Target: Peptidase M23 domain-containing protein, from uncultured Candidatus Thioglobus sp.: MSGKIVKNFSKNHLGLTFKTQSGQSVRAIRDGKVVYSGDKMKSHGKMIIIKHPLGFYSSYTQNQILKVTDGDEVSKGQIIAVTGKTPFYFEMKKFSSPINPLKYLK

Starting nanobody, numbered sequentially along the chain: QVQLQESGGGLVQAGGSLRLSCAASGTISGILAIGWYRQAPGKERELVAGITTDGTTGYADSVKSRFTISRDNAKNTVYLQMNSLKPEDTAVYYCAALSIDYLSGNYWGQGTQVTVSS

Predicted complex (target, then binder):
Amino acid sequence: MSGKIVKNFSKNHLGLTFKTQSGQSVRAIRDGKVVYSGDKMKSHGKMIIIKHPLGFYSSYTQNQILKVTDGDEVSKGQIIAVTGKTPFYFEMKKFSSPINPLKYLK
Amino acid sequence: QVQLQESGGGLVQAGGSLRLSCAASGTISGILAIGWYRQAPGKERELVAGITTDGTTGYADSVKSRFTISRDNAKNTVYLQMNSLKPEDTAVYYCAALSIDYLSGNYWGQGTQVTVSS
Repeated sequence: MSGKIVKNFSKNHLGLTFKTQSGQSVRAIRDGKVVYSGDKMKSHGKMIIIKHPLGFYSSYTQNQILKVTDGDEVSKGQIIAVTGKTPFYFEMKKFSSPINPLKYLK
Repeated sequence: QVQLQESGGGLVQAGGSLRLSCAASGTISGILAIGWYRQAPGKERELVAGITTDGTTGYADSVKSRFTISRDNAKNTVYLQMNSLKPEDTAVYYCAALSIDYLSGNYWGQGTQVTVSS
């Protein structure tokens, strides 16, 4: 979640790429419910998707360790994953629309 | 892959109603949300209404109380009921699906024209 952003949200980059070291904690940005925790999509690595109120989704990708499972309730700031060697990639959506995560990380 | 097919557009006088349908097929089990969008000539596409698989809905301010989004899970179809239509609602209406197997983008329908005459 927090860390140095090396690529910002734009029309050609629909999320945030972070400069991360292996072993950093990944935290939920808000209260929510885990709707996906797994690695079925190789391009995303180990990934968590959390549903938040009012139709918001957050996705936490390229993790080394996942600490939550489908159906878990999470609190803002709760550790949900640990980063790996691949740069951490974070996205947010409102319903089906990509949105700039910086407004919601503060 | 997810395929989306819109229907129900047409020409209607101001004050009238239309119901749009968005039928989903293919690998639909991963769909998290469906949104209705519209694009008027010379304007950017905008989200009009959205619905999540657990039934949470949301609307643009310009359509609140006039439009209702709903879902029929048995038919894998999302509806947009549009009441009290105004000329400014004239646009091509698209549905889009957010799916866990394509988070970098959406699946989109081909669009359906809605024209509201004054």

Every structure and every binding outcome described here is computed, not measured in a laboratory.

## Candidate 1: L103V

The effect of L103V on binding is predicted to be neutral. Leu103 sits in CDR3 of the binder, where it rests against the target's Met47 and Ile49 while its backbone hydrogen-bonds to Lys93. Val103 keeps that backbone bond and the Met47 contact, but trades Ile49 for His44. The neighboring Gly105 also gains a backbone hydrogen bond to Lys93. Valine is smaller but still hydrophobic, which probably explains why so little changes. The baseline keeps Leu103.

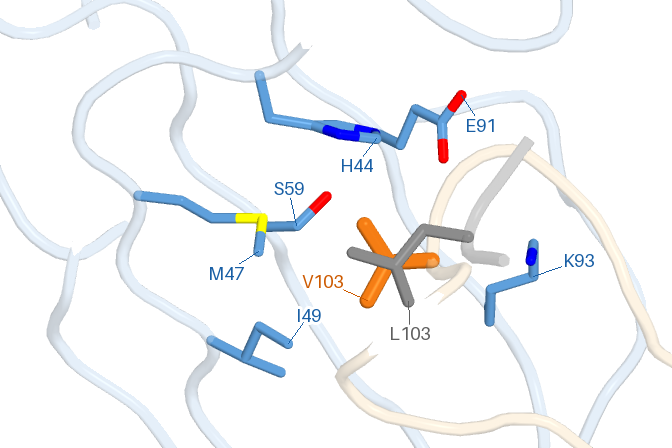
The L103V mutation, with the old side chain in gray, the new one in orange, and target residues including His44, Met47, Ile49 and Lys93 in blue. In every panel, a dashed line is a polar contact in that particular model; some don't hold up in repeat predictions, and the text doesn't count them.

## Candidate 2: G50M

Swapped into the baseline, G50M is predicted to impair binding severely. Gly50, in CDR2, has no side chain and makes only marginal contact with the target's Phe95. Met50 makes fuller contact with Phe95 and also reaches Ser96, so the contact list alone would suggest a gain. The likely problem is size: a long side chain may not fit where glycine leaves room. Gly50 stays.

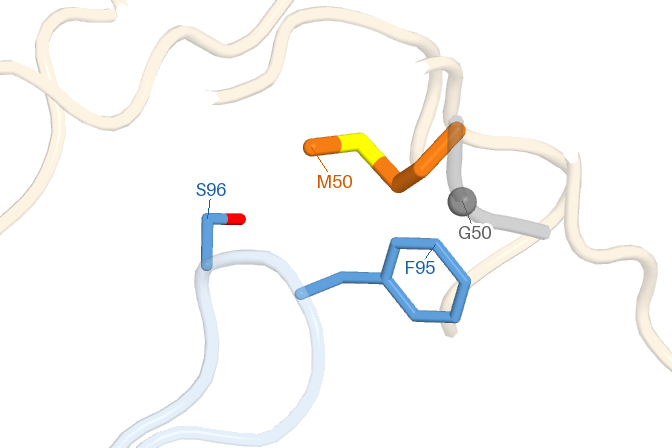
The G50M mutation beside the target's Phe95 and Ser96.

## Candidate 3: G58A

With G58A installed, the binder is expected to prove far inferior. Gly58 is another CDR2 glycine at the edge of Phe95, and Ala58 settles more firmly against that ring. Other contacts appear too: Tyr37 hydrogen-bonds to the backbone of Ser96, the backbone of Ala96 bonds to Ser96, and Leu98 reaches Phe95. Against these, Thr56 loses its contact with the target's Leu54. That single loss hardly accounts for so large a drop, and the contacts leave it unexplained. The baseline is unchanged.

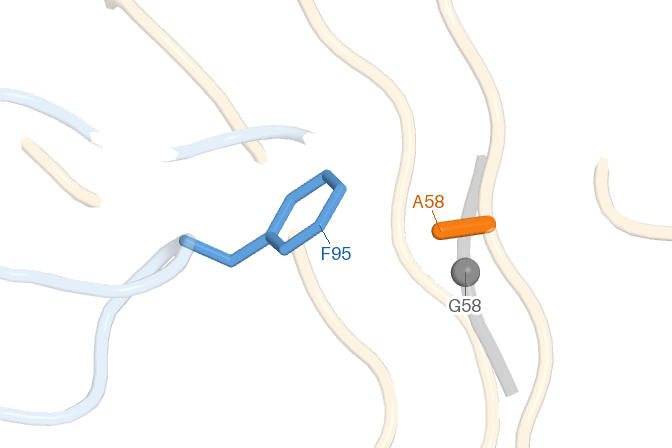
The G58A mutation next to the target's Phe95.

## Candidate 4: D54I and A96Q

The effect of D54I with A96Q on binding is predicted to be strongly detrimental. Asp54, in CDR2, forms a salt bridge with the target's Lys51. Ile54 still touches Lys51 but carries no charge to pair with it. In CDR3, Ala96 only grazes Ser96, whereas Gln96 contacts it fully and hydrogen-bonds to it through both side chain and backbone. Meanwhile, Asn106 loses its own contact with Ser96 and its hydrogen bond to that residue's backbone. The lost salt bridge is a plausible cause, but the two mutations are not separated. Neither is carried forward.

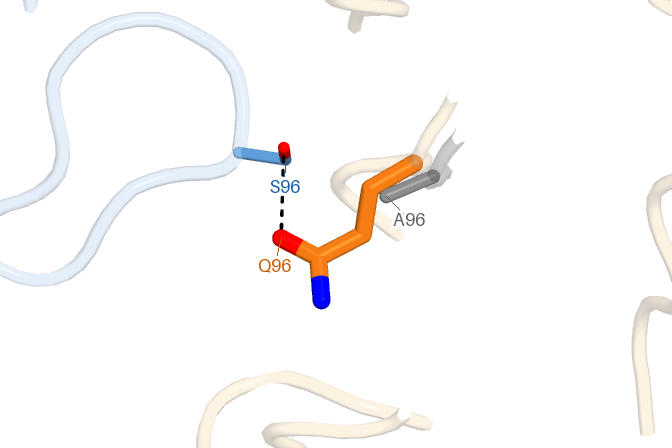
The A96Q mutation facing the target's Ser96.

## Candidate 5: I100L and L103R

Swapped into the baseline together, I100L and L103R are not predicted to alter binding appreciably. Both positions lie in CDR3. Ile100 touches the target's Tyr36 and Ile49, while Leu100 keeps only Tyr36. Arg103 gives up Met47, Ile49 and the backbone hydrogen bond to Lys93, and rests on His44 instead. Leu98 gains contact with Phe95, which may offset some of what is lost, though the pair cannot show how much each mutation contributes. Ile100 and Leu103 remain in the baseline.

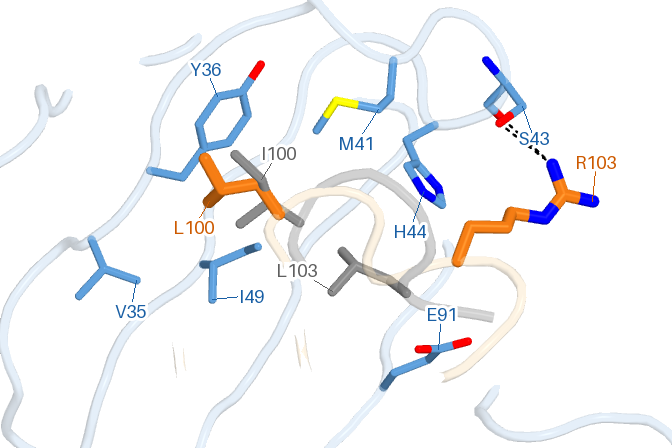
The I100L and L103R mutations near target residues including Tyr36, His44 and Ile49.

## Candidate 6: A33S and I100A

With A33S and I100A installed, the binder is expected to prove far inferior. Ala33, in CDR1, sits against the target's Phe95, and Ile100, in CDR3, covers Tyr36 and Ile49. The predicted placement of both replacements is too uncertain to read, so their new contacts cannot be described. Serine is more polar than alanine, and alanine is much smaller than isoleucine, so a weaker hydrophobic contact is a reasonable inference. The blame cannot be divided between them. Both original residues stay.

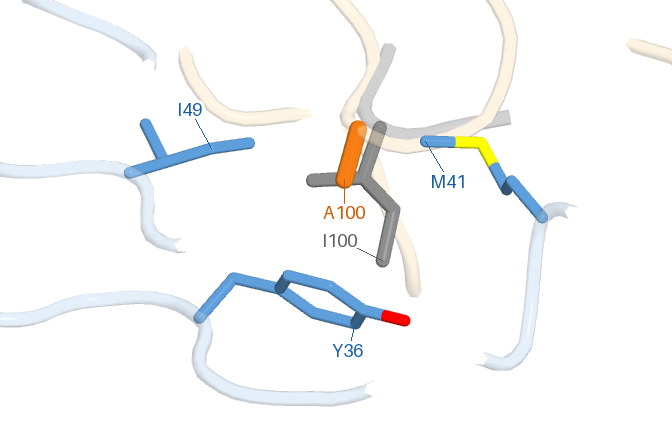
The I100A mutation near the target's Tyr36, Met41 and Ile49.

## Candidate 7: L32M and D54Y

The effect of L32M with D54Y on binding is predicted to be detrimental. Met32, in CDR1, reproduces what Leu32 does: it touches the target's Ile49 and Tyr57, and its backbone hydrogen-bonds to Tyr57. Tyr54 still lies against Lys51, but the salt bridge made by Asp54 is gone, and nearby Thr52 also loses contact with Lys51. The missing negative charge is the likelier weakness, although the mutations are tested only together. The baseline keeps Leu32 and Asp54.

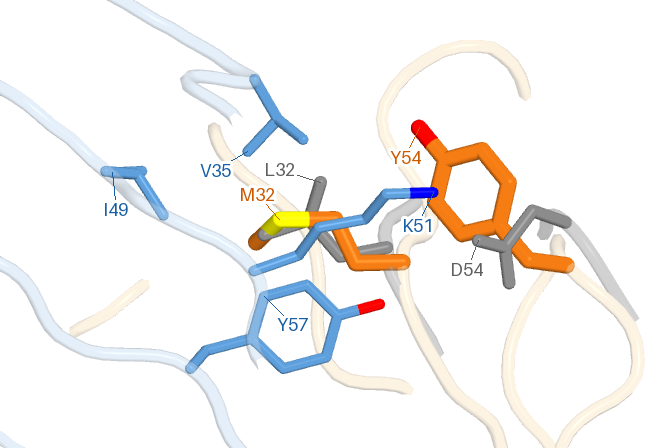
The L32M and D54Y mutations with the target's Val35, Ile49, Lys51 and Tyr57.

## Candidate 8: I34V and T56V

Swapped into the baseline, I34V and T56V are together predicted to boost binding to the target. Val34, in CDR1, sits at the margin of Ser96 just as Ile34 does. In CDR2, Thr56 hydrogen-bonds to the target's Lys51 and rests on Leu54; Val56 keeps Leu54 but cannot make the side-chain hydrogen bond. Leu32 also loses contact with Ile49, and Asp54 loses some of its contact with Lys51. The contacts therefore do not show where the gain comes from, though valine is the more hydrophobic partner for Leu54. Both mutations enter the baseline, with their separate contributions unknown.

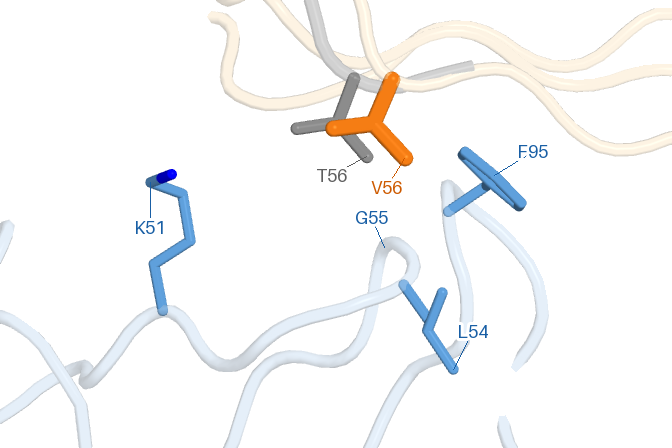
The T56V mutation around the target's Lys51, Leu54 and Phe95.

## Candidate 9: L98F

With L98F installed, the binder is expected to prove superior. Position 98 is in CDR3, and both Leu98 and Phe98 touch the target's Tyr57, Lys93 and Ser96. What changes is the character of the side chain: a broad aromatic ring now faces Tyr57 and the Lys93 side chain, a favorable pairing that may explain the gain. Around it, Leu32 regains Ile49, and Leu103 picks up His44 and Ser59 while releasing Ile49. Phe98 joins the baseline.

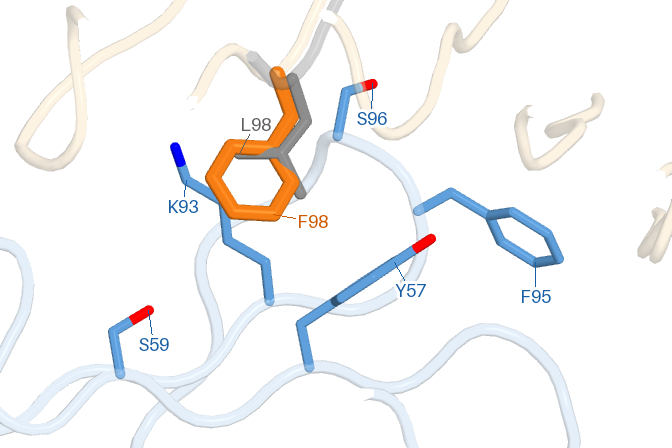
The L98F mutation against the target's Tyr57, Lys93 and Ser96.

## Candidate 10: L32F and Y102R

The effect of L32F with Y102R on binding is predicted to be neutral. In CDR1, Phe32 retains all of Leu32's contacts with the target's Val35, Ile49 and Tyr57, including the backbone hydrogen bond to Tyr57. In CDR3, Arg102 stays as peripheral to Lys93 as Tyr102 is. Nearby, Ile100 exchanges Ile49 for Met47, and Ser104 gains a hydrogen bond to Tyr89. Phenylalanine is also hydrophobic, which fits the largely preserved contacts. Neither mutation is kept.

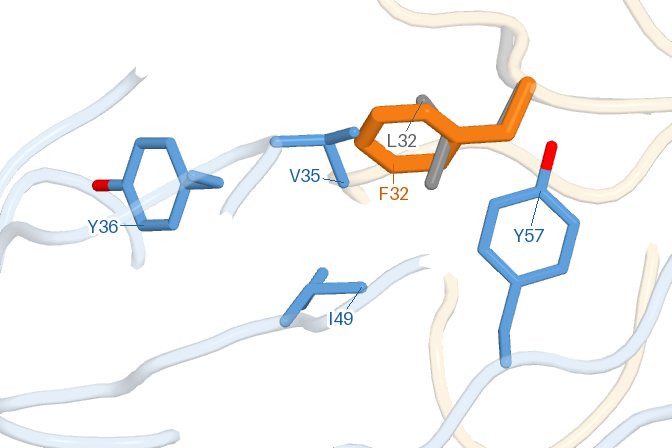
The L32F mutation among the target's Val35, Tyr36, Ile49 and Tyr57.

## Candidate 11: A96N and F98W

Swapped into the baseline, A96N and F98W are together predicted to impair binding. Both are in CDR3. Asn96 gains a hydrogen bond to the target's Ser96, and Trp98 holds the same Tyr57, Lys93 and Ser96 contacts as Phe98. The losses fall elsewhere: Leu32 leaves Val35, and the backbone hydrogen bonds from Gly35 to Ser96 and from Gly105 to Lys93 disappear. The larger side chains may be disturbing their surroundings, but which one matters more is unresolved. Ala96 and Phe98 stay.

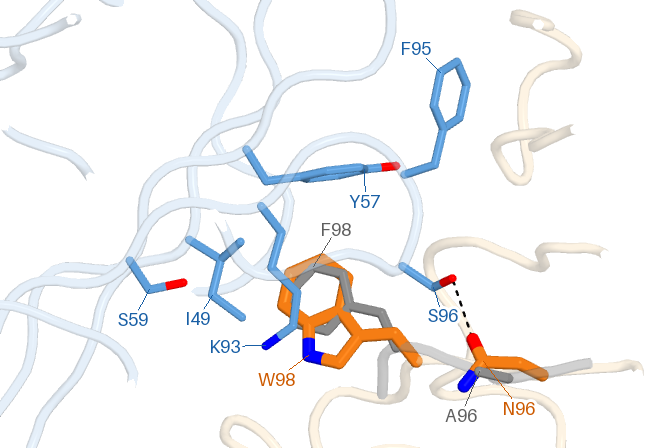
The A96N and F98W mutations near target residues including Tyr57, Lys93 and Ser96.

## Candidate 12: D54E and S104D

With D54E and S104D installed, the binder is expected to prove equivalent. Glu54, in CDR2, preserves both the contact and the salt bridge with the target's Lys51, as its matching negative charge allows. In CDR3, Ser104 lies at the fringe of Leu14, His44, Tyr89 and Glu91. Asp104 rests on Tyr89, its side chain hydrogen-bonds to the backbone of Leu14, and its own backbone bonds to Glu91. Leu103, however, loses its backbone hydrogen bond to Lys93. The baseline retains Asp54 and Ser104.

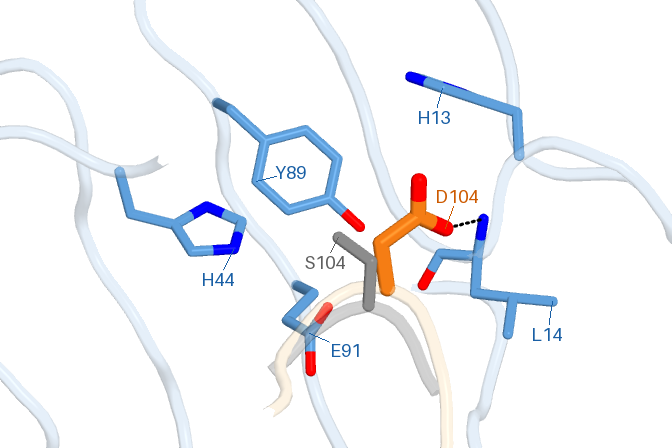
The S104D mutation near the target's Leu14, His44, Tyr89 and Glu91.

## Candidate 13: G30L and S104G

The effect of G30L with S104G on binding is predicted to be favorable. Gly30, in CDR1, has no steady contact with the target, whereas Leu30 rests against Met41. In CDR3, Gly104 makes a backbone hydrogen bond to Glu91. Next to it, the backbone of Leu103 switches its hydrogen bond from Lys93 to His44, and Asn106 loses a hydrogen bond to Lys93. The new hydrophobic contact with Met41 is a plausible source of benefit, but the mutations are not tested apart. Both enter the baseline.

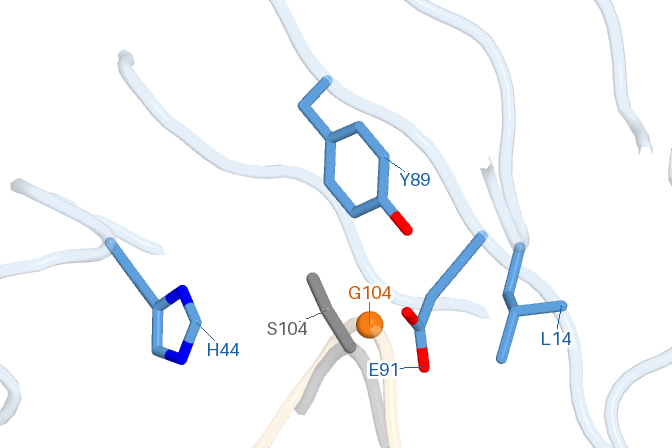
The S104G mutation near the target's Leu14, His44, Tyr89 and Glu91.

## Candidate 14: G50D

Swapped into the baseline, G50D is predicted to impair binding severely. This is the same CDR2 position as in G50M, at the edge of the target's Phe95. The modelled placement of Asp50 is too uncertain to assign contacts. Aspartate and methionine differ in charge and polarity, but both are larger than glycine, so limited space is the inference that fits both. Gly50 remains.

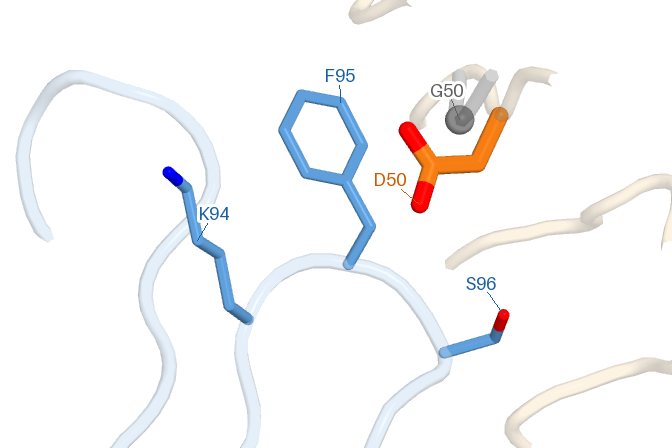
The G50D mutation near the target's Lys94, Phe95 and Ser96.

## Candidate 15: V56L

With V56L installed, the binder is expected to prove equivalent. Val56, in CDR2, touches the target's Leu54. Leu56 keeps that contact and extends to Phe95. The extra reach brings no predicted advantage, which suggests that either hydrophobic side chain satisfies this spot. Val56 stays in the baseline.

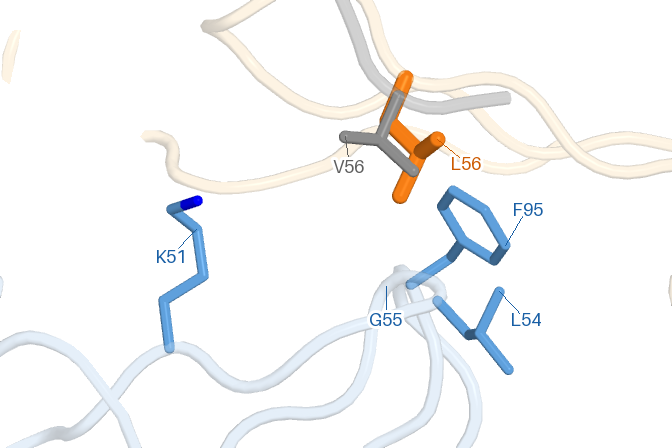
The V56L mutation beside the target's Leu54 and Phe95.

## Candidate 16: L32W and G105L

The effect of L32W with G105L on binding is predicted to be detrimental. Trp32, in CDR1, keeps Leu32's contacts with the target's Val35, Ile49 and Tyr57 and adds Tyr36. In CDR3, Leu105 loses Gly105's backbone hydrogen bond to Lys93 and only skims Leu14. Leu30 also leaves Met41, and Leu103 leaves Ser59. Two bulkier side chains may be displacing their neighbors, though their effects cannot be separated. Neither is adopted.

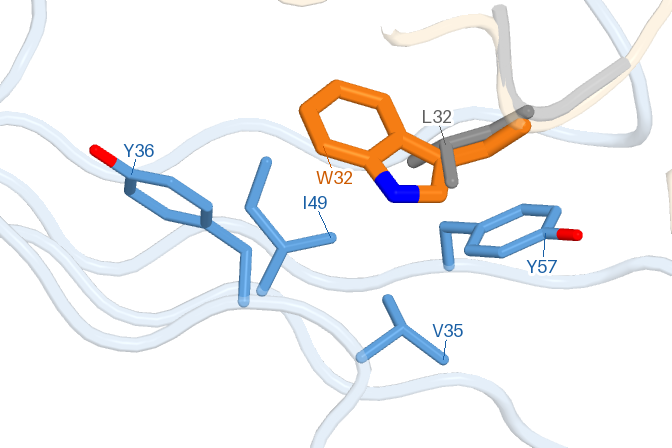
The L32W mutation among the target's Val35, Tyr36, Ile49 and Tyr57.

## The design that stands

The best design is the baseline after G30L and S104G, which also carries I34V, T56V and L98F. It is predicted to bind far better than the starting nanobody: QVQLQESGGGLVQAGGSLRLSCAASGTISLILAVGWYRQAPGKERELVAGITTDGVTGYADSVKSRFTISRDNAKNTVYLQMNSLKPEDTAVYYCAAFSIDYLGGNYWGQGTQVTVSS

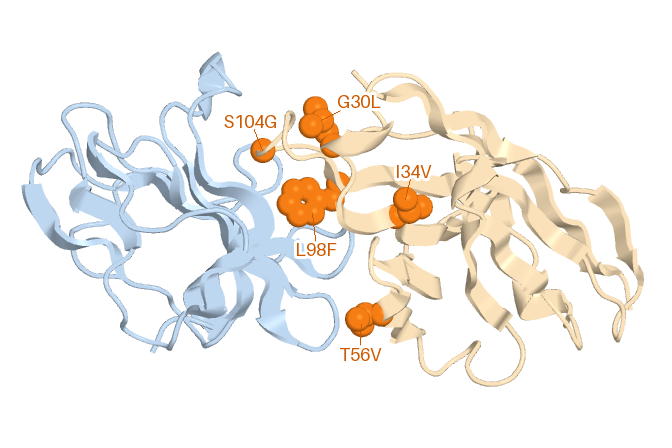
The whole final complex, with the target in pale blue, the binder in pale orange, and the side chains that differ from the start shown as orange spheres.

## What this target wants from a binder

The predictions favor a hydrophobic center with a negative charge at its edge. Position 98 does best with phenylalanine against the target's Tyr57 and Lys93; tryptophan is less promising, though it was tried only alongside A96N. Position 32 suits leucine, with phenylalanine apparently tolerated. Position 100 favors a sizeable aliphatic side chain over alanine, with the caveat that its mutations always came in pairs.

Position 54 should stay acidic to pair with Lys51. Glutamate appears to serve as well as aspartate, while both uncharged replacements appear in weaker candidates, each with a partner mutation. Position 56 accepts valine or leucine beside Leu54. Leucine at 30 and glycine at 104 are worth keeping together, since their shared gain has not been divided.

Position 103 is forgiving, and its backbone can hydrogen-bond to either Lys93 or His44. Tyr37 and Asn106, which hydrogen-bond around Ser96 and Ser97, were never mutated, so keeping them is the cautious choice.

Above all, avoid adding side chains at Gly50 and Gly58, where every replacement tried is predicted to be very costly. Be wary, too, of enlarging Ala96: its new hydrogen bonds to Ser96 appear only in weaker candidates. An added contact is not, by itself, a sign of better predicted binding.